Mutations in a nanobody directed against an Smr domain-containing protein

Target sequence: MQIIDLHGVSHRDVYGMIEKPCVDGDIPFVVITGKSNTMKKIVSQIVATFGLHTKEKLGNTGRLIVCEDQPTV

Starting nanobody (VHH) sequence: QVQLQESGGGLVQAGGSLRLSCAASRSYFRLVKVNWYRQPPGMQRELVATIQPRGSTTYADSVKGRFTISRDRARNTVYLQMNSLKPEDTGVYYCNAAAFNIETGEIKSYWGQGTQVTVSS

Modelled complex:
Amino acid sequence: MQIIDLHGVSHRDVYGMIEKPCVDGDIPFVVITGKSNTMKKIVSQIVATFGLHTKEKLGNTGRLIVCEDQPTV
Amino acid sequence: QVQLQESGGGLVQAGGSLRLSCAASRSYFRLVKVNWYRQPPGMQRELVATIQPRGSTTYADSVKGRFTISRDRARNTVYLQMNSLKPEDTGVYYCNAAAFNIETGEIKSYWGQGTQVTVSS
Repeated sequence: MQIIDLHGVSHRDVYGMIEKPCVDGDIPFVVITGKSNTMKKIVSQIVATFGLHTKEKLGNTGRLIVCEDQPTV
Repeated sequence: QVQLQESGGGLVQAGGSLRLSCAASRSYFRLVKVNWYRQPPGMQRELVATIQPRGSTTYADSVKGRFTISRDRARNTVYLQMNSLKPEDTGVYYCNAAAFNIETGEIKSYWGQGTQVTVSS
């Protein structure tokens, strides 16, 4: 599973780092955001433009998992 | 304000080729889903080609095998390569795109002003 570390990355540079994994990478992949709610929001908004979703496991709030699955009805 | 800018239109003889380009006016707007439409003289605007955010493409039956939509992500530009042009391909070509604002997180749909393509027989 690919891991993308956004530690120290400017918010304006995040799109370019996330785009390639969303387009060409193996899904799911992991994004290390740290505890920043702003960074998590940015990542979630970006992946949504590719039809993808984010998950965050309880007890591990420093990262998001980018995945294809949506809760089915 | 974001504007989409089409270029590459012109006059060409039947059997010829043209490449249209569509780009956002500001670098902080990233093109996501992009459509090319055309409006033939005296007719309604029609969808020609689509490129999805992840790169899959679809085409109108009338252009399959002749037109190719593609994307250069580094240049944030989408192209429509038009080969084996016919007089029926004459019209104004518009790009329509969802664009993501990397500064605000907003996504909105935009239209370009259009570029004229004229195919002479």

The site was a largely helical face of the target. Binder R30 (CDR1) lay against target Y15, V32 (CDR1) and I107 (CDR3) against T49, and P53 (CDR2) against T49 and F50. Binder R54 (CDR2) hydrogen-bonded to the backbone of target C22 and rested on F50, while framework R73 formed a salt bridge with E19 and touched V23. In CDR3, F100 covered target Y15, Q45, I46 and T49, and I102 also met Y15.

All structures and all statements about binding came from computation, not experiment. Residues were numbered sequentially along each chain rather than by an antibody scheme. Every mutation was in the binder, and each candidate was built from and compared with the reference, the best design up to that point.

Candidate 1, F100→W, was expected to be a weaker binder than the starting design. F100 had fitted against target Y15, Q45, I46 and T49, but the mutant could not be placed reliably. The larger indole may have been hard to accommodate with the surrounding loop unchanged.

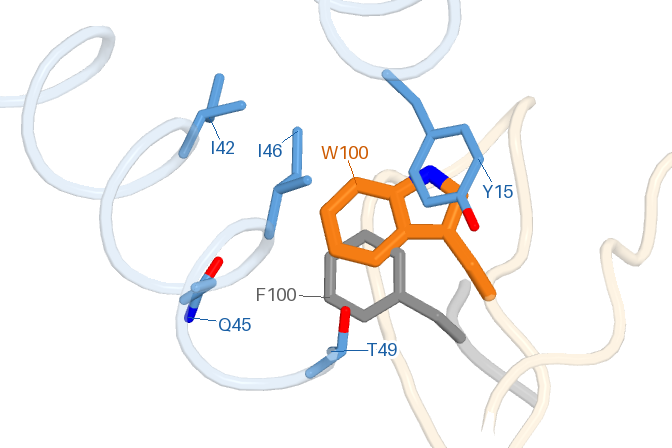
F100→W beside target Y15, I42, Q45, I46 and T49, with the old side chain gray, the new one orange and target residues blue. Dashes in these pictures mark polar contacts in a single prediction; some don't hold up in repeat predictions, and the text doesn't count them.

With L31→S, candidate 2 had a much lower predicted affinity. L31 in CDR1 had made no persistent target contact, and the mutant's position was uncertain, so contacts did not explain the loss. The leucine may have supported the loop in a way that a small polar residue could not.

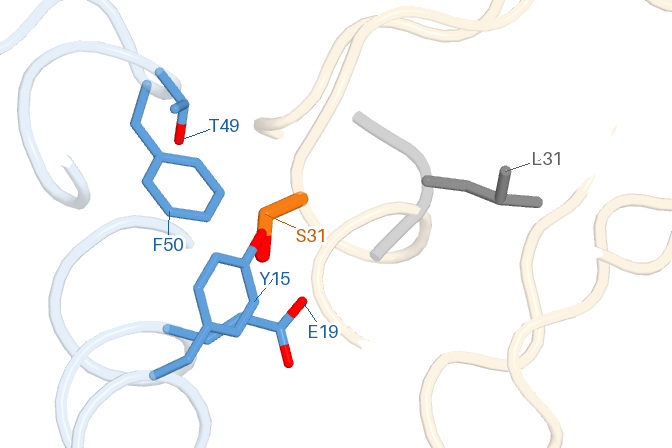
L31→S, overlaid on the reference pose, near target Y15, E19, T49 and F50.

In candidate 3, P53→L + F100→L was predicted to impair binding severely, and no dependable complex emerged. The pair removed the rigid proline lying on target T49 and F50 and the aromatic ring beside Y15. Either loss could have been responsible.

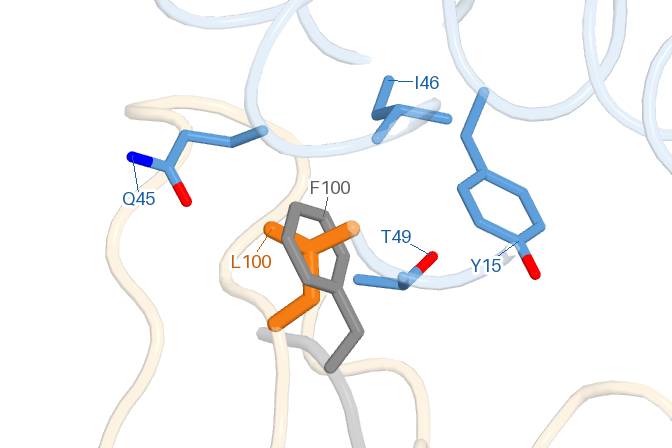
F100→L with target Y15, Q45, I46 and T49.

Predicted affinity was lower for candidate 4, R54→Y + G105→S, whose orientation on the target was unresolved. Tyrosine probably could not reproduce the arginine's hydrogen bond to the target C22 backbone. G105 in CDR3 had only grazed Q45, but a contribution from serine could not be excluded.

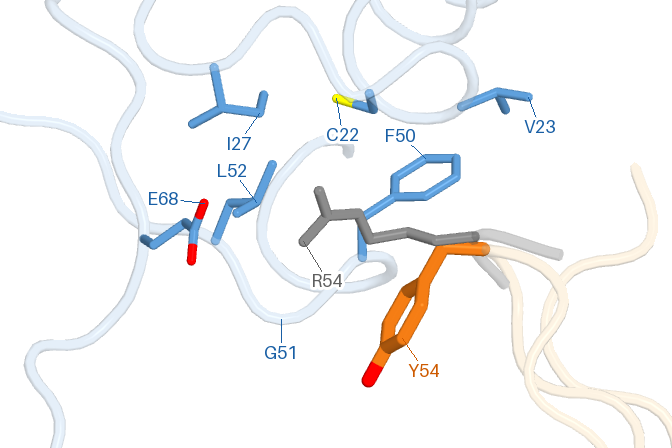
R54→Y among target C22, V23, I27, F50, L52 and E68.

Candidate 5 carried R30→S + A99→V and was expected to be a weaker binder. Serine was presumably too short to lie along target Y15 as R30 had, whereas A99 in CDR3 had lacked a stable contact. No trustworthy model was available to distinguish the two effects.

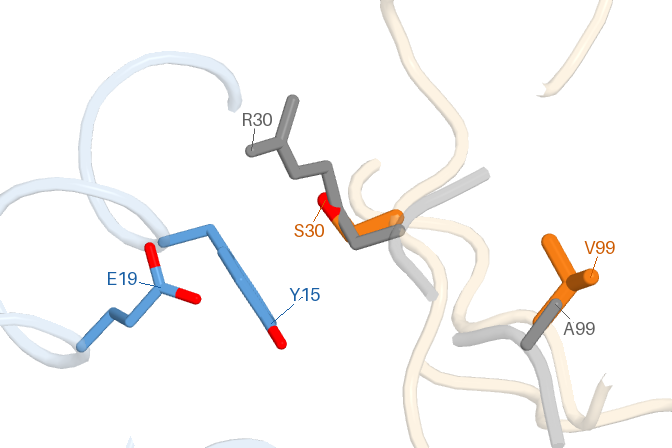
R30→S + A99→V near target Y15 and E19.

For candidate 6, F100→A + G105→R, predicted affinity was far lower, and the binding geometry was undetermined. Alanine removed the ring that had covered target Y15 and I46, a plausible cause, although a long, charged side chain arrived near Q45 at the same time.

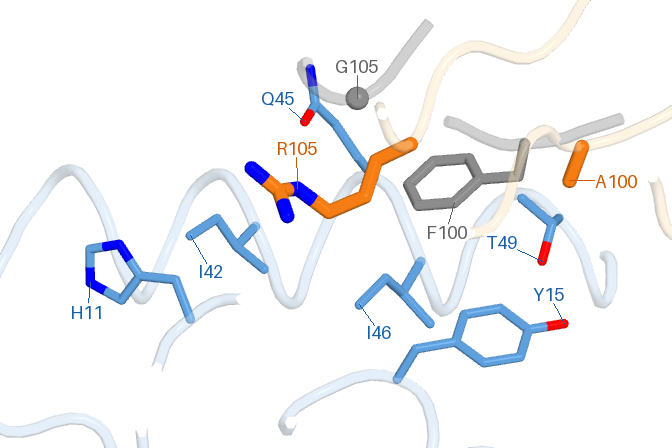
F100→A + G105→R with target H11, Y15, I42, Q45, I46 and T49.

The pairing L31→D + P53→R in candidate 7 was predicted to impair binding greatly, with no reliable placement. It put charges in place of a possible loop support and of the proline on target T49 and F50. Both positions may have needed nonpolar residues.

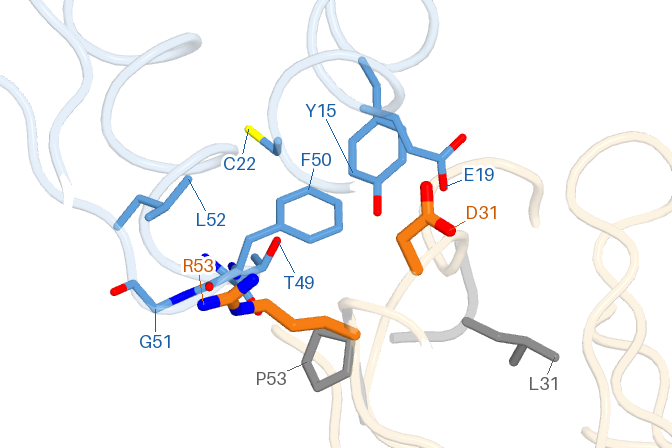
L31→D + P53→R, overlaid on the reference pose, near target Y15, E19, C22, T49 and F50.

Candidate 8, R30→S + F100→W, was expected to be a much weaker binder and gave no credible arrangement. Both original residues had touched target Y15. The decline exceeded that for F100→W alone, suggesting that R30 helped hold this part of the interface.

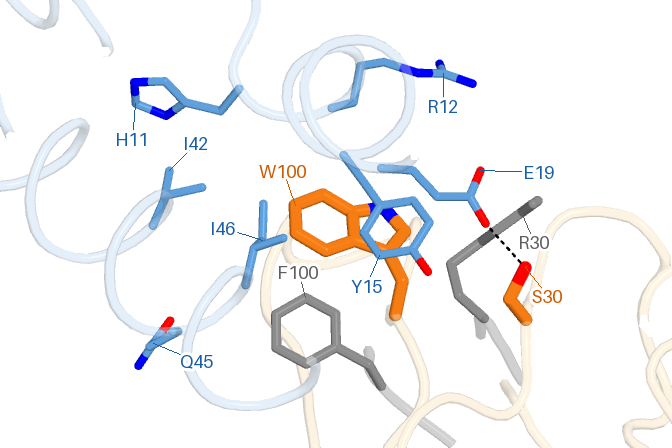
R30→S + F100→W with target H11, R12, Y15, E19, I42, Q45 and I46.

In candidate 9, F29→L was predicted to improve binding. Neither residue at this CDR1 position contacted the target consistently, but binder R54 gained a salt bridge with target E68. The effect was therefore probably indirect, perhaps a shift in how the loops settled. This candidate became the reference, and L29 was carried forward.

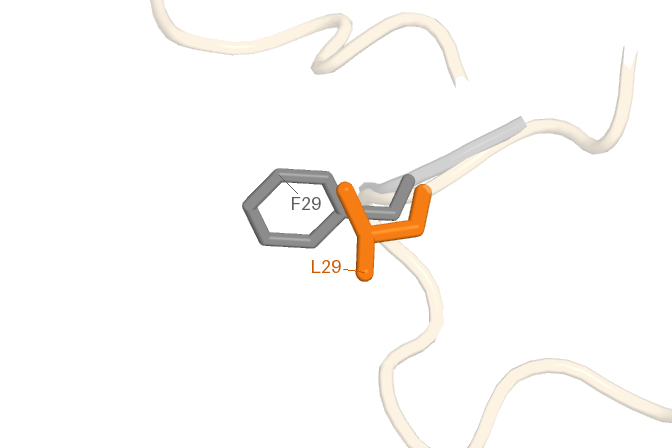
F29→L, with no target residue close enough to be drawn.

K33→I gave candidate 10 a lower predicted affinity than the new reference. Position 33 in CDR1 had no lasting target contact with either side chain. Binder I102 gained contact with target R12, but the bridge from R54 to E68 disappeared, suggesting an unfavorable shift of the interface.

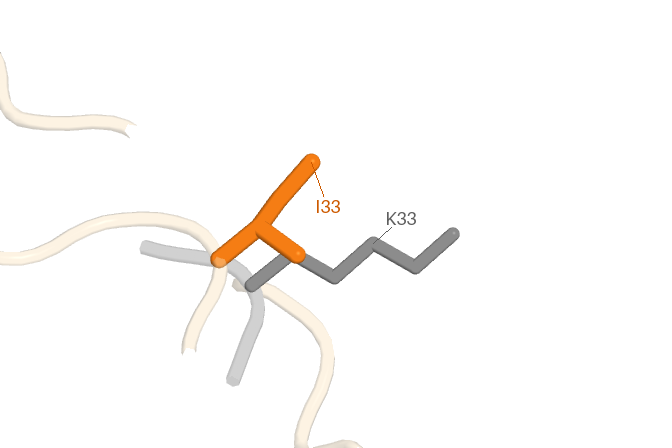
K33→I, with no target residue within drawing range.

Candidate 11, V32→Y + G105→L, was expected to be a far weaker binder. The compact V32 had sat against target T49, where tyrosine may have been too bulky, and G105 had just brushed Q45. The complex was too uncertain to show what either replacement did.

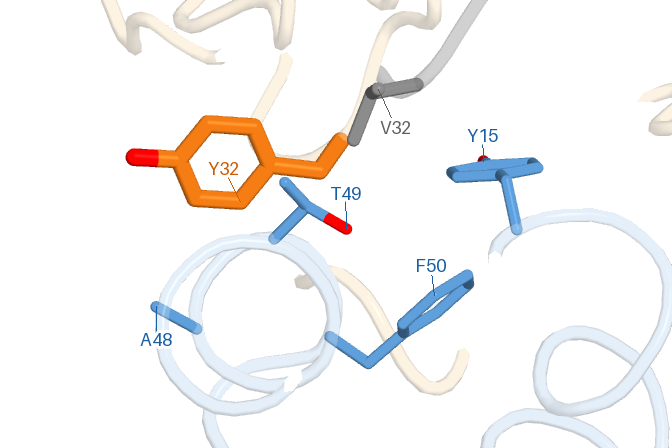
V32→Y beside target Y15, A48, T49 and F50.

Predicted affinity was much lower with K33→I + F100→W in candidate 12, which could not be positioned with confidence. The loss was greater than for K33→I alone, so exchanging the phenyl ring at target Y15, Q45, I46 and T49 for an indole appeared unfavorable in this setting too.

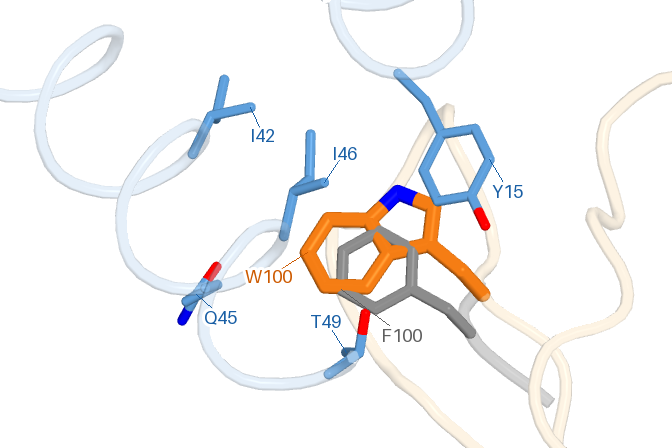
F100→W in candidate 12, with target Y15, I42, Q45, I46 and T49.

In candidate 13, S56→R + F100→W was predicted to impair binding. Position 56 in CDR2 made no regular contact before or after. W100 kept target Y15, Q45 and I46 and reached I42 in place of T49. However, binder R54 lost its bridge to E68 and I102 left Y15, which may have outweighed the new packing.

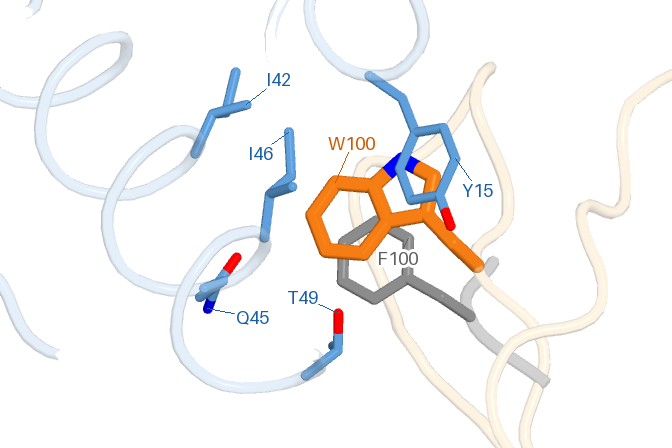
F100→W in candidate 13, with target Y15, I42, Q45, I46 and T49.

Candidate 14 combined K33→I + T104→R and had a far lower predicted affinity, with no dependable orientation. Neither K33 nor T104 in CDR3 had engaged the target steadily, leaving the result unexplained by contacts. The arginine seemed to add to the cost of K33→I alone.

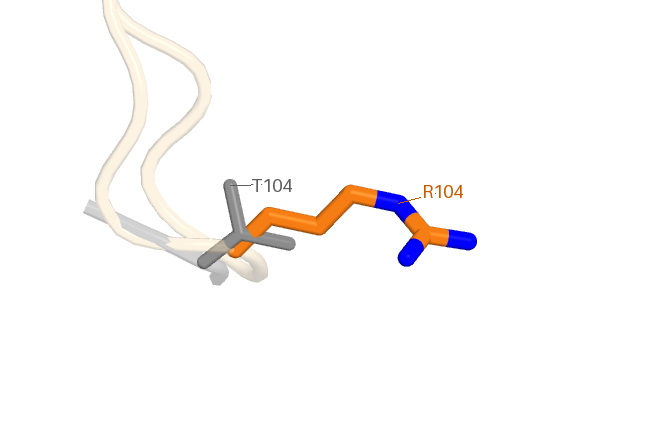
T104→R, overlaid on the reference pose, with no target residue near enough to be drawn.

Candidate 15, F100→W + G105→L, was expected to be a stronger binder. W100 retained target Y15, Q45 and I46 but not T49. Where glycine had only skimmed Q45, L105 lay against H11 and I42, and binder V32 gained contact with Y15 as I102 largely withdrew from it. Because earlier tryptophan candidates had kept G105 and declined, the added hydrophobic contact at 105 may have complemented the larger ring, although G105→L was never tested alone. Both mutations entered the reference.

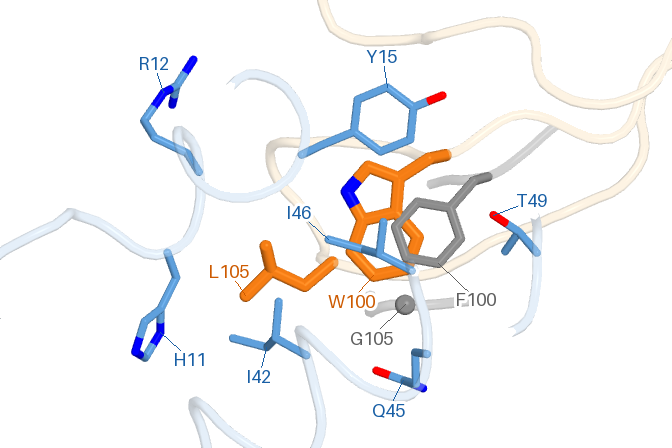
F100→W + G105→L with target H11, R12, Y15, I42, Q45, I46 and T49.

For candidate 16, R54→L + W100→V was predicted to impair binding substantially. L54 touched target V23 and F50 but could supply neither the hydrogen bond to C22 nor the bridge to E68. V100 kept only Y15, giving up Q45 and I46. Binder V32 left Y15 and T49, and R73 lost its bridge to E19. A new bridge from binder R30 to E19 and the return of I102 to Y15 apparently did not compensate for weakening both loops at once.

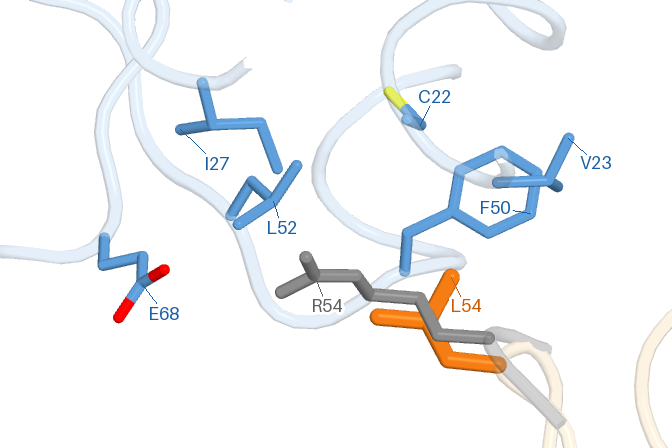
R54→L among target C22, V23, I27, F50, L52 and E68.

Predicted affinity was higher for candidate 17, I102→D + L105→T. I102 had only lightly touched target R12 and Y15, whereas D102 rested against R12, whose positive charge plausibly suited an acidic neighbor, though no salt bridge was assigned to this pair. The smaller T105 gave up H11 but kept I42, which binder W100 now also reached. The two contributions could not be separated, and both mutations were retained.

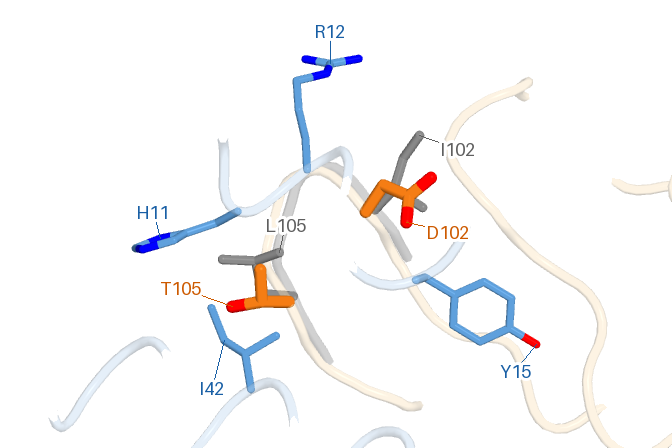
I102→D + L105→T with target H11, R12, Y15 and I42.

Candidate 17 was the best design overall, differing from the start by F29→L + F100→W + I102→D + G105→T. It was expected to be a much stronger binder than the starting nanobody, and its confidently modelled interface also included a salt bridge between binder E103 and target R12.

Final nanobody sequence: QVQLQESGGGLVQAGGSLRLSCAASRSYLRLVKVNWYRQPPGMQRELVATIQPRGSTTYADSVKGRFTISRDRARNTVYLQMNSLKPEDTGVYYCNAAAWNDETTEIKSYWGQGTQVTVSS

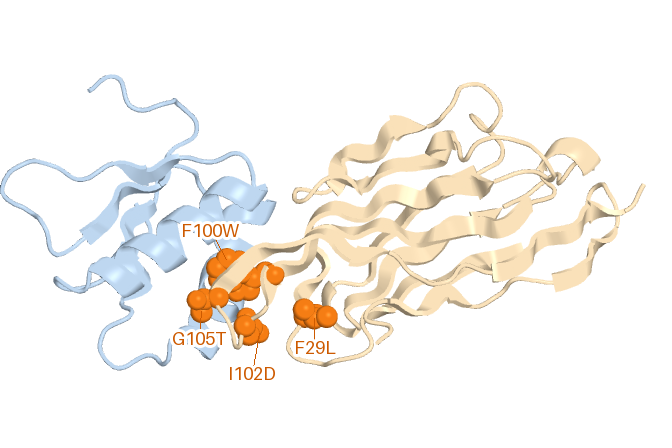
The whole final complex, with the target pale blue, the binder pale orange and side chains that differ from the start as orange spheres.

Overall, the predictions favored a large aromatic residue at binder position 100, covering target Y15, I42, Q45 and I46. Tryptophan was favored only alongside leucine or threonine at 105, both of which reached I42. Binder R30 and the compact V32 flanked Y15, P53 lay on T49 and F50, and I107 also met T49. Around this packing, the models favored complementary charges: arginine at 54 for target E68 and the C22 backbone, arginine at 73 for E19, and acidic residues at 102 and 103 beside R12. Away from direct contact, they preferred leucine at 29 and retention of L31 and K33.

The predictions argued against serine at 31, isoleucine at 33, and tryptophan at 100 with glycine still at 105. On the less certain evidence of paired mutations, they also disfavored a small or aliphatic residue at 100, a bulky one at 32, arginine at 104, and replacement of R30, P53 or R54.